Substitutions in a minibinder against a LysM-like domain

The target is a LysM-like peptidoglycan-binding domain-containing protein from Gammaproteobacteria.

Target sequence: HFSSVVDTPKVSPSETTQGNWQSYQVQTGKTLAQLFRDNNLPVNDVFAMAQVEGSDKPLSNLKAGQEVKIMLDAQGAVTALAIETPENTEVLFSRQNDGSYRREH

Starting binder sequence: SDEIDELIEKAEDFVEKIASEEDDPNLEEIVEEFIDFLRAIASQMSKEKFIEKAIDDFGIIFPDENGYKEEFKKALKKN

Predicted structure:
């Protein structure tokens, strides 16, 4: 398993706690739920994102070799998820204050 | 309610069979969370919408490489 923890270009005078992006690759025959479980991340977040996934189904259609970036807060909770589609567009989900998700693009 | 309860039982039987065949404890936990999720949303939608949602969410726990999604769909729509 590869860990790439510092590649976020941010310059901020803010005193707020910053999240950490972690990068994962989808393994052959694995789904996003299995990736979460294998990395001790809450599978319920996957189902919450699936509720706002949209008709193109980027979470259900993940292919081996696709990179999944997951943002964790200081407590290790998931706050965002990004993936690159086969069409070379980015799909981004953000966790809202009530624990639900919003698809940004 | 009895109809959606039957659908949840069919879904549980199907995914537990697959998880047992894979012999993977992580998959067994994912399957349990999937069924718990279906139970949590069961009162929020019609039977028809529930079936569509269950089929969509099935693709999140199992890859579609073995035809499992089509078999799951058949299992939920069979009387």
């Amino acid at each position: 398993h590869f860990s790439s923890v510092v590649d976020t270009p941010k310059v901020s005078p803010s005193e707020t706690t910053q999240g950490n992006w972690q990068s994962y690759q989808v393994q052959t025959g694995k789904t996003l739920a299995q990736l979460f479980r294998d990395n001790n991340l809450p599978v319920n977040d996957v189902f919450a994102m699936a509720q706002v996934e949209g008709s193109d189904k980027p979470l259900s259609n993940l292919k081996a070799g696709q990179e999944v970036k997951i943002m964790l807060d200081a407590q290790g909770a998931v706050t965002a998820l990004a993936i690159e589609t086969p069409e070379n567009t980015e799909v981004l989900f953000s966790r809202q204050n009530d624990g639900s998700y919003r698809r940004e693009h | 309610s009895d109809e959606i309860d039957e659908l949840i039982e069919k879904a549980e039987d199907f995914v537990e069979k697959i998880a047992s065949e894979e012999d993977d404890p992580n998959l067994e936990e994912i399957v349990e969370e999937f069924i718990d999720f279906l139970r949590a949303i069961a009162s929020q939608m019609s039977k028809e919408k529930f079936i569509e949602k269950a089929i969509d969410d099935f693709g999140i726990i199992f890859p579609d490489e073995n035809g499992y999604k089509e078999e799951f769909k058949k299992a939920l729509k069979k009387n």

All structures here are predictions, and every effect on binding is computed from them rather than measured.

What does Asn26Lys do to the starting design? The binder's Asn26, in helix 2, rests against the target's Arg37.

Result: Predicted affinity is about the same, and the starting design remains the baseline. Lysine also lies against Arg37, so this edge of the interface appears to tolerate a positive charge.

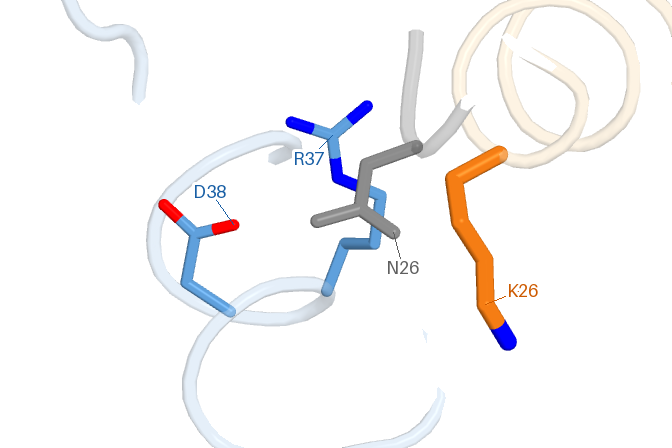
Asn26Lys beside target Arg37 and Asp38, with the old side chain gray, the new one orange and target residues blue. The close-ups each come from a single predicted structure, whose polar contacts are dashed; a bond that most other predictions lack is treated as absent in the text.

How does Asn26Gln compare? It lengthens the side chain touching target Arg37 while keeping its amide.

Result: The substitution is predicted to be harmless but no improvement, so Asn26 stays. Glutamine keeps the contact and hydrogen bonds to target Asp38. That bond may add little because water serves these polar groups about as well.

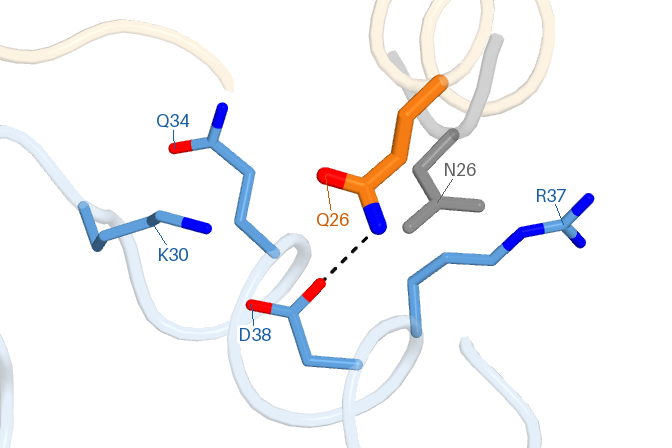
Asn26Gln with target Gln34, Arg37 and Asp38.

What is the effect of Phe37Thr? The binder's Phe37, further along helix 2, packs against target Phe47 and Gln51.

Result: The modelled interface deteriorates. Threonine only grazes target Asn44 and Phe47, and binder Pro63 loses contact with target Gly29. The short side chain probably cannot cover the surface that the ring did.

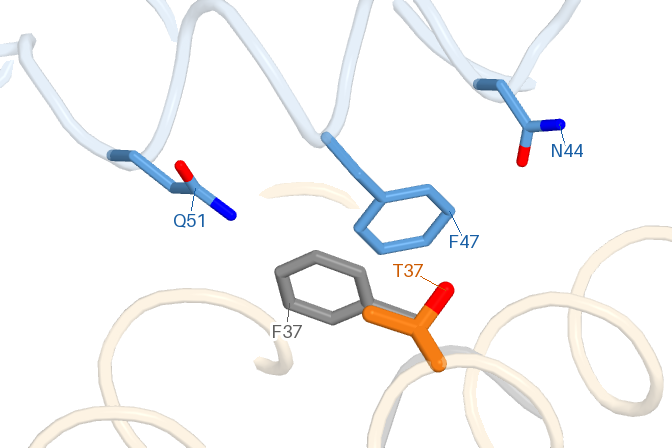
Phe37Thr with target Asn44, Phe47 and Gln51.

How does Glu65Tyr fare? Glu65 sits in a binder loop and just brushes target Gly29.

Result: Predicted affinity is lower. Tyrosine finds no lasting partner on the target, but the old contact was so faint that its loss hardly explains the outcome.

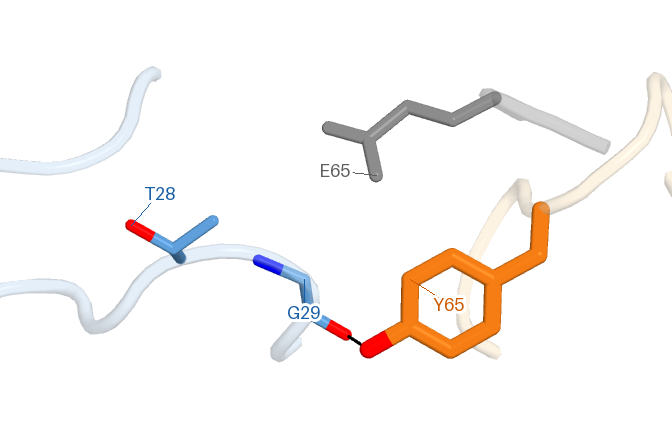
Glu65Tyr near target Thr28 and Gly29.

What happens with Phe37Trp? It puts a larger ring system where the binder's phenylalanine meets target Phe47 and Gln51.

Result: The modelled interface is essentially unchanged, and the baseline stands. Tryptophan packs against the same residues, suggesting that the site has room for a bigger aromatic but does not reward size alone.

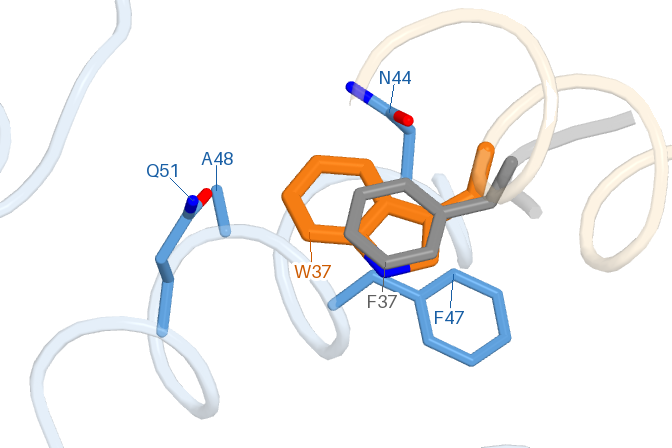
Phe37Trp with target Asn44, Phe47, Ala48 and Gln51.

What does Glu29Lys + Phe34Ser do? In the binder's helix 2, Glu29 forms a salt bridge with target Arg37, and Phe34 lies against target Phe47.

Result: The pair is predicted to be harmful. Both new residues touch the same partners, but the salt bridge is gone and binder Asp56 no longer packs against target Lys57. New contacts from binder Lys53 do not compensate. The charge reversal, the lost ring or both could be responsible.

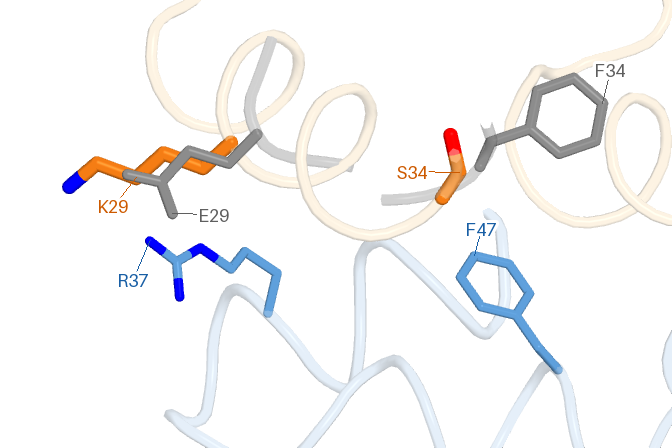
Glu29Lys + Phe34Ser with target Arg37 and Phe47.

What follows from Asp56Tyr? The binder's Asp56, in helix 3, lies against target Lys57 and forms a salt bridge with it.

Result: Predicted affinity falls. The variant cannot be placed on the target with confidence, so its contacts are unknown. Exchanging a small acid for a bulky neutral ring beside a lysine is a plausible cause.

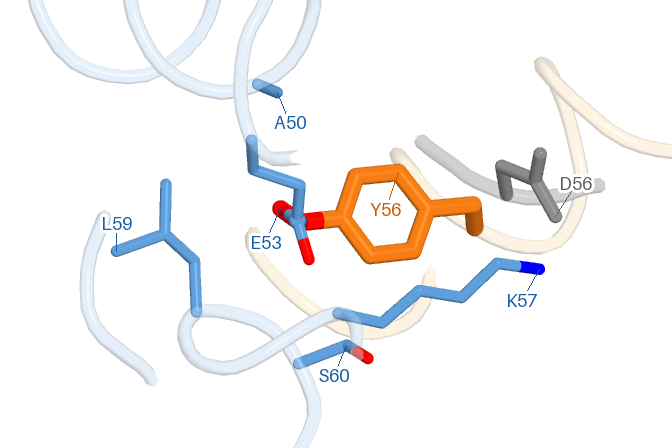
Asp56Tyr with target Glu53, Lys57, Leu59 and Ser60.

How does Ile30Glu + Glu65Pro turn out? The binder's Ile30, in helix 2, nestles against target Ala33, Gln34 and Arg37, while Glu65 lightly touches target Gly29.

Result: The modelled interface deteriorates, and no reliable binding arrangement emerges. Glutamate may be costly to bury where isoleucine sat, and proline may constrain the loop, but their effects cannot be separated.

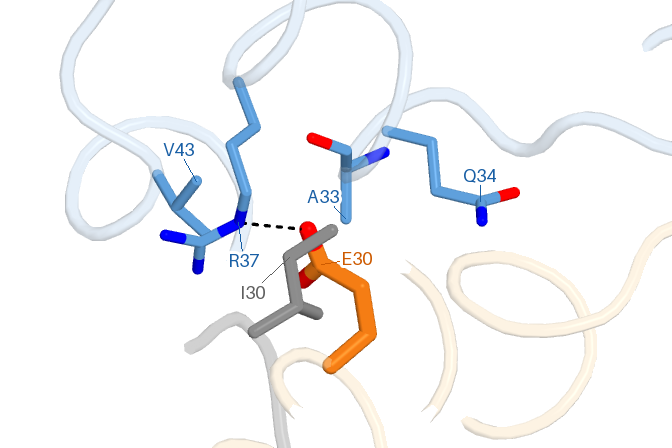
Ile30Glu with target Ala33, Gln34, Arg37 and Val43.

What about Phe37Tyr? It adds a hydroxyl to the binder ring that contacts target Phe47 and Gln51.

Result: The modelled interface improves greatly, and this variant becomes the baseline. Tyrosine packs against the same residues, so the contacts do not account for so large a gain. Perhaps it keeps the fit of phenylalanine while offering a tip better suited to the polar surroundings of Gln51.

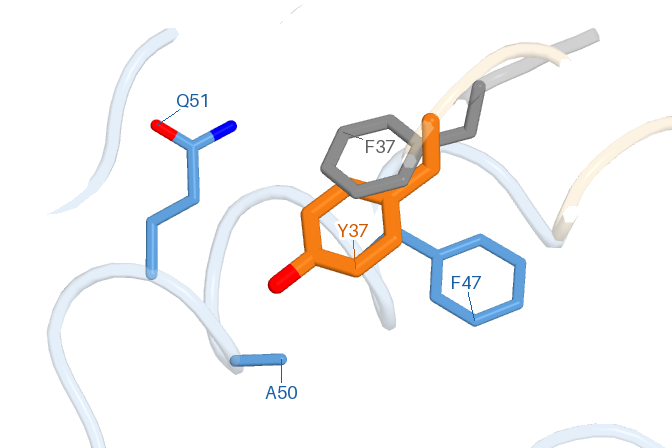
Phe37Tyr with target Phe47, Ala50 and Gln51.

What does Phe34Leu do to the new baseline? It replaces the binder ring lying against target Phe47 with a smaller hydrophobic group.

Result: Predicted affinity is much lower. Leucine still touches Phe47, but the surroundings shift. Binder Tyr37 trades its packing on target Gln51 for a hydrogen bond, and binder Lys53 loses a hydrogen bond to the backbone of target Ala50. Position 34 seems to need the size or flat shape of the ring as well as its hydrophobicity.

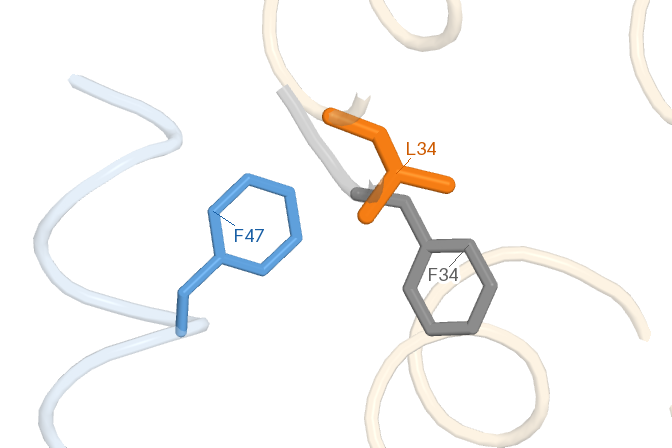
Phe34Leu with target Phe47.

What is the effect of Ile30Thr + Gly59Lys? Binder Ile30 contacts target Ala33, Gln34 and Arg37, and Gly59, in helix 3, skims target Thr31 and Ser60.

Result: Together they are predicted to be harmful. Thr30 hydrogen bonds to target Arg37, and Lys59 lies against target Ser60 and hydrogen bonds to Asn61. However, the isoleucine's packing disappears, and binder Pro63 comes away from target Gly29 and Thr31. The new bonds apparently do not repay the lost packing, though neither substitution can be singled out.

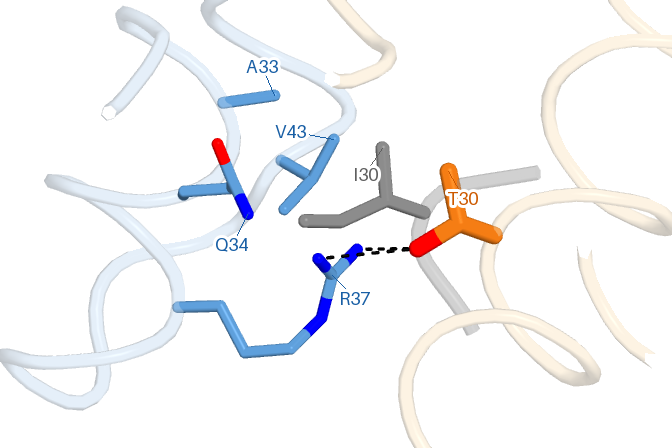
Ile30Thr with target Ala33, Gln34, Arg37 and Val43.

How does Glu29Asp fare? It shortens the binder acid that pairs with target Arg37.

Result: Predicted affinity holds level, and Glu29 is retained. Aspartate keeps the salt bridge and also packs against the arginine, whose flexible side chain can probably reach an acid of either length.

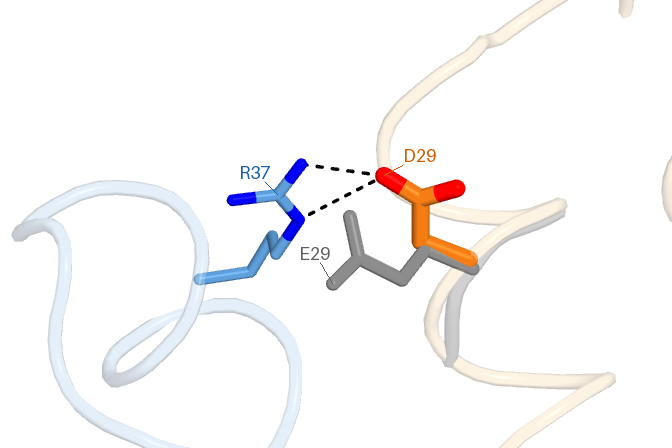
Glu29Asp with target Arg37.

What happens with Leu27Lys? The binder's Leu27, in helix 2, makes only glancing contact with target Gln34.

Result: The modelled interface deteriorates. Lysine touches Gln34 just as lightly, while binder Ile60 loses contact with target Leu59. The effect may be indirect, with leucine helping to hold the binder's helices in position.

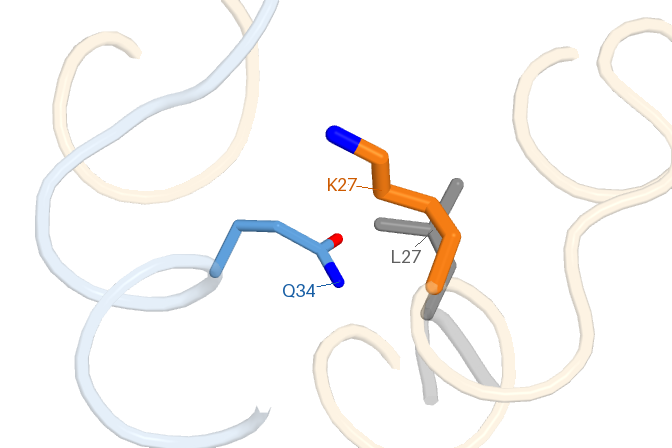
Leu27Lys with target Gln34.

What does Met45Tyr + Ile60Thr bring? Met45, in a binder loop, has no persistent contact with the target. Ile60, in helix 3, packs against target Val46, Leu59 and Ser60, and its backbone hydrogen bonds to target Thr31 and the backbone of Ala33.

Result: The pair is predicted to be helpful, and both substitutions enter the baseline. Tyr45 also stays clear of the target, and Thr60 preserves the isoleucine's contacts, as might be expected of another beta-branched residue. The contacts reveal neither the reason for the gain nor which substitution supplies it.

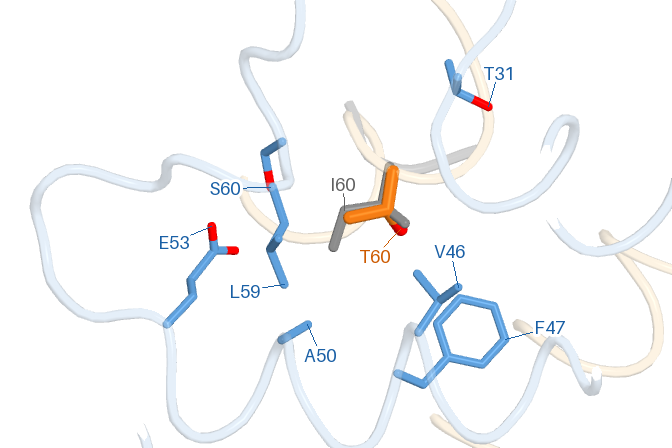
Ile60Thr with target Thr31, Val46, Leu59 and Ser60.

How does Asp56Asn compare? It keeps the shape of binder Asp56 but removes the charge. The aspartate forms a salt bridge with target Lys57 and a hydrogen bond, involving the backbone, with target Ser60.

Result: Predicted affinity drops sharply. Asparagine still lies against Lys57, but the salt bridge and hydrogen bond vanish, and binder Thr60 loses its packing on target Ser60. Together with Asp56Tyr, this points to the negative charge as the important feature.

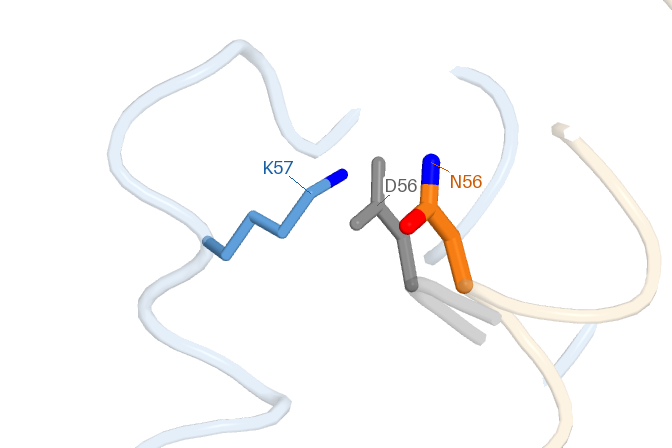
Asp56Asn with target Lys57.

What does Glu33Tyr + Phe62Tyr do? In this baseline, Glu33 in the binder's helix 2 only grazes target Val43, Asn44 and Phe47. Phe62, in a binder loop, brushes target Thr31.

Result: The modelled interface deteriorates. Tyr33 packs against Val43 and Asn44, and Tyr62 remains in faint contact with Thr31, but binder Ile61 loses its backbone hydrogen bond to Thr31. A disturbance of that region may outweigh the added packing, and either tyrosine could be the cause.

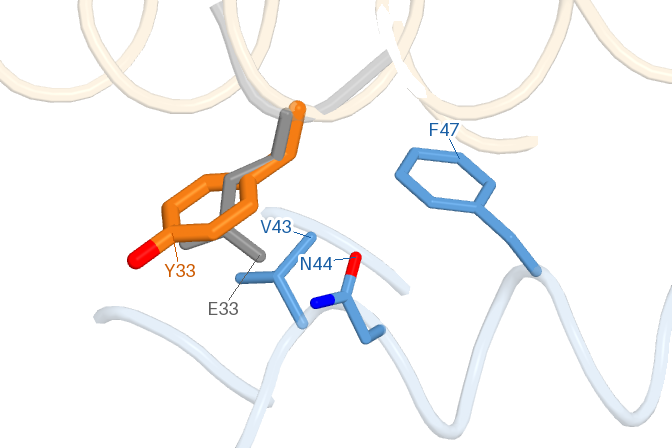
Glu33Tyr with target Val43, Asn44 and Phe47.

And Glu33Leu by itself? It replaces the same binder acid, loosely touching target Val43, Asn44 and Phe47, with a nonpolar side chain.

Result: Predicted affinity is higher, and Leu33 joins the baseline. Leucine settles against Val43. This largely hydrophobic patch probably suits it better than a carboxylate that has no positive partner there.

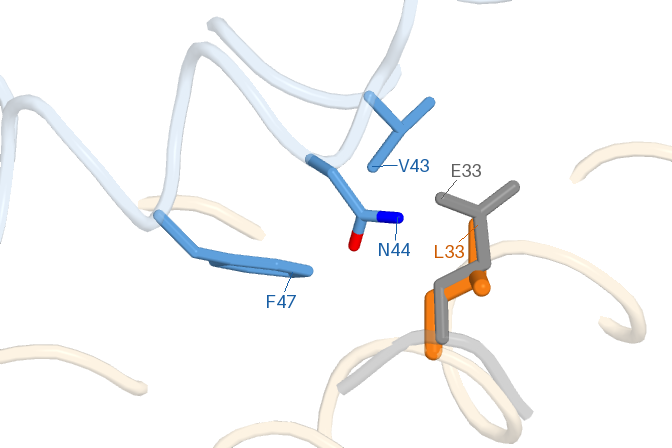
Glu33Leu with target Val43, Asn44 and Phe47.

What is the effect of Gly59Leu? The binder's Gly59 has no side chain and only skims target Thr31 and Ser60.

Result: The substitution is predicted to be harmless, with no clear benefit, so glycine stays. Leucine packs against Ser60, and binder Ile61 gains contact with target Ala33. There seems to be room here, but little reward for filling it.

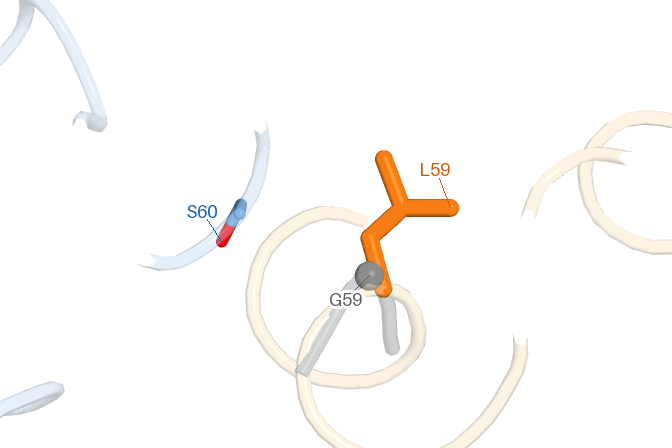
Gly59Leu with target Ser60.

How does Gly59Gln fare? It places a polar side chain at the same binder position, next to target Thr31 and Ser60.

Result: Predicted affinity is lower, and the baseline is kept. Glutamine reaches Ser60, and binder Ile61 again touches target Ala33, so the contacts do not explain why it differs from leucine. Partly burying a polar group could be the cost, which would also fit the variant containing Gly59Lys.

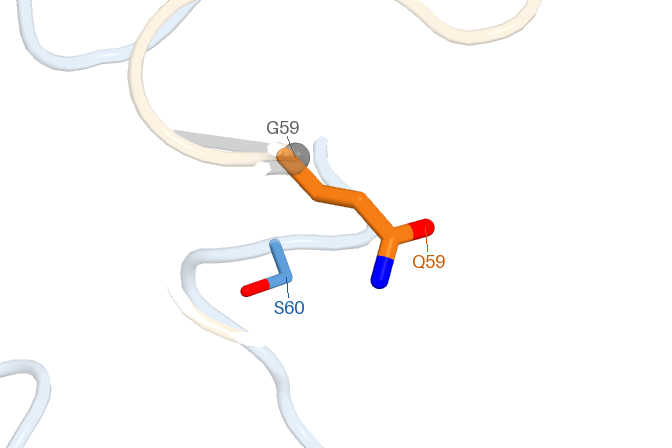
Gly59Gln with target Ser60.

The best design overall carries Glu33Leu + Phe37Tyr + Met45Tyr + Ile60Thr. Its interface is modelled with confidence, and its predicted affinity is far higher than that of the starting design.

Final binder sequence: SDEIDELIEKAEDFVEKIASEEDDPNLEEIVELFIDYLRAIASQYSKEKFIEKAIDDFGTIFPDENGYKEEFKKALKKN

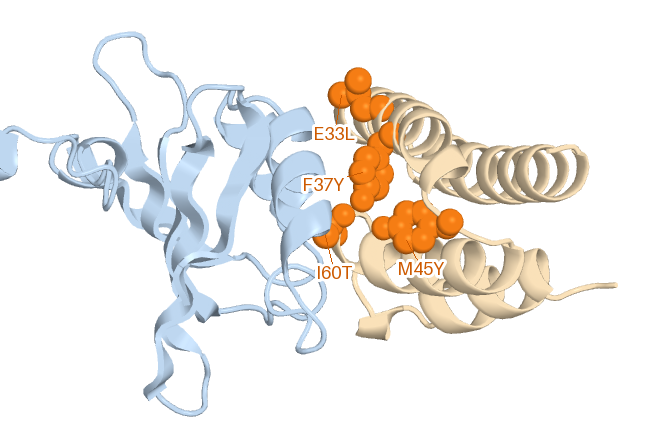
The final complex, with the target pale blue, the binder pale orange and the side chains that differ from the start shown as orange spheres.

What does this target want from a binder? The predictions favor aromatic and hydrophobic residues on helix 2, facing target Val43, Phe47 and Gln51. That means leucine at binder position 33, phenylalanine at 34 and tyrosine at 37. Isoleucine at 30 also appears worth keeping, although it was only replaced alongside other substitutions.

The predictions also favor acids opposite the target's basic residues. Binder Asp56 against target Lys57 is especially sensitive, while either glutamate or aspartate serves at position 29 against target Arg37. Binder Thr60, Ile61 and Pro63 hold the region around target Thr31 through backbone hydrogen bonds and packing, and several variants that loosen these contacts are predicted to bind less well.

Binder position 26 tolerates the polar residues tried, and 59 accepts glycine or leucine. The predictions argue against shrinking the rings at 34 and 37, neutralizing Asp56, and introducing lysine at 27, glutamine at 59 or tyrosine at 65. They also suggest caution about giving up close packing to gain a hydrogen bond.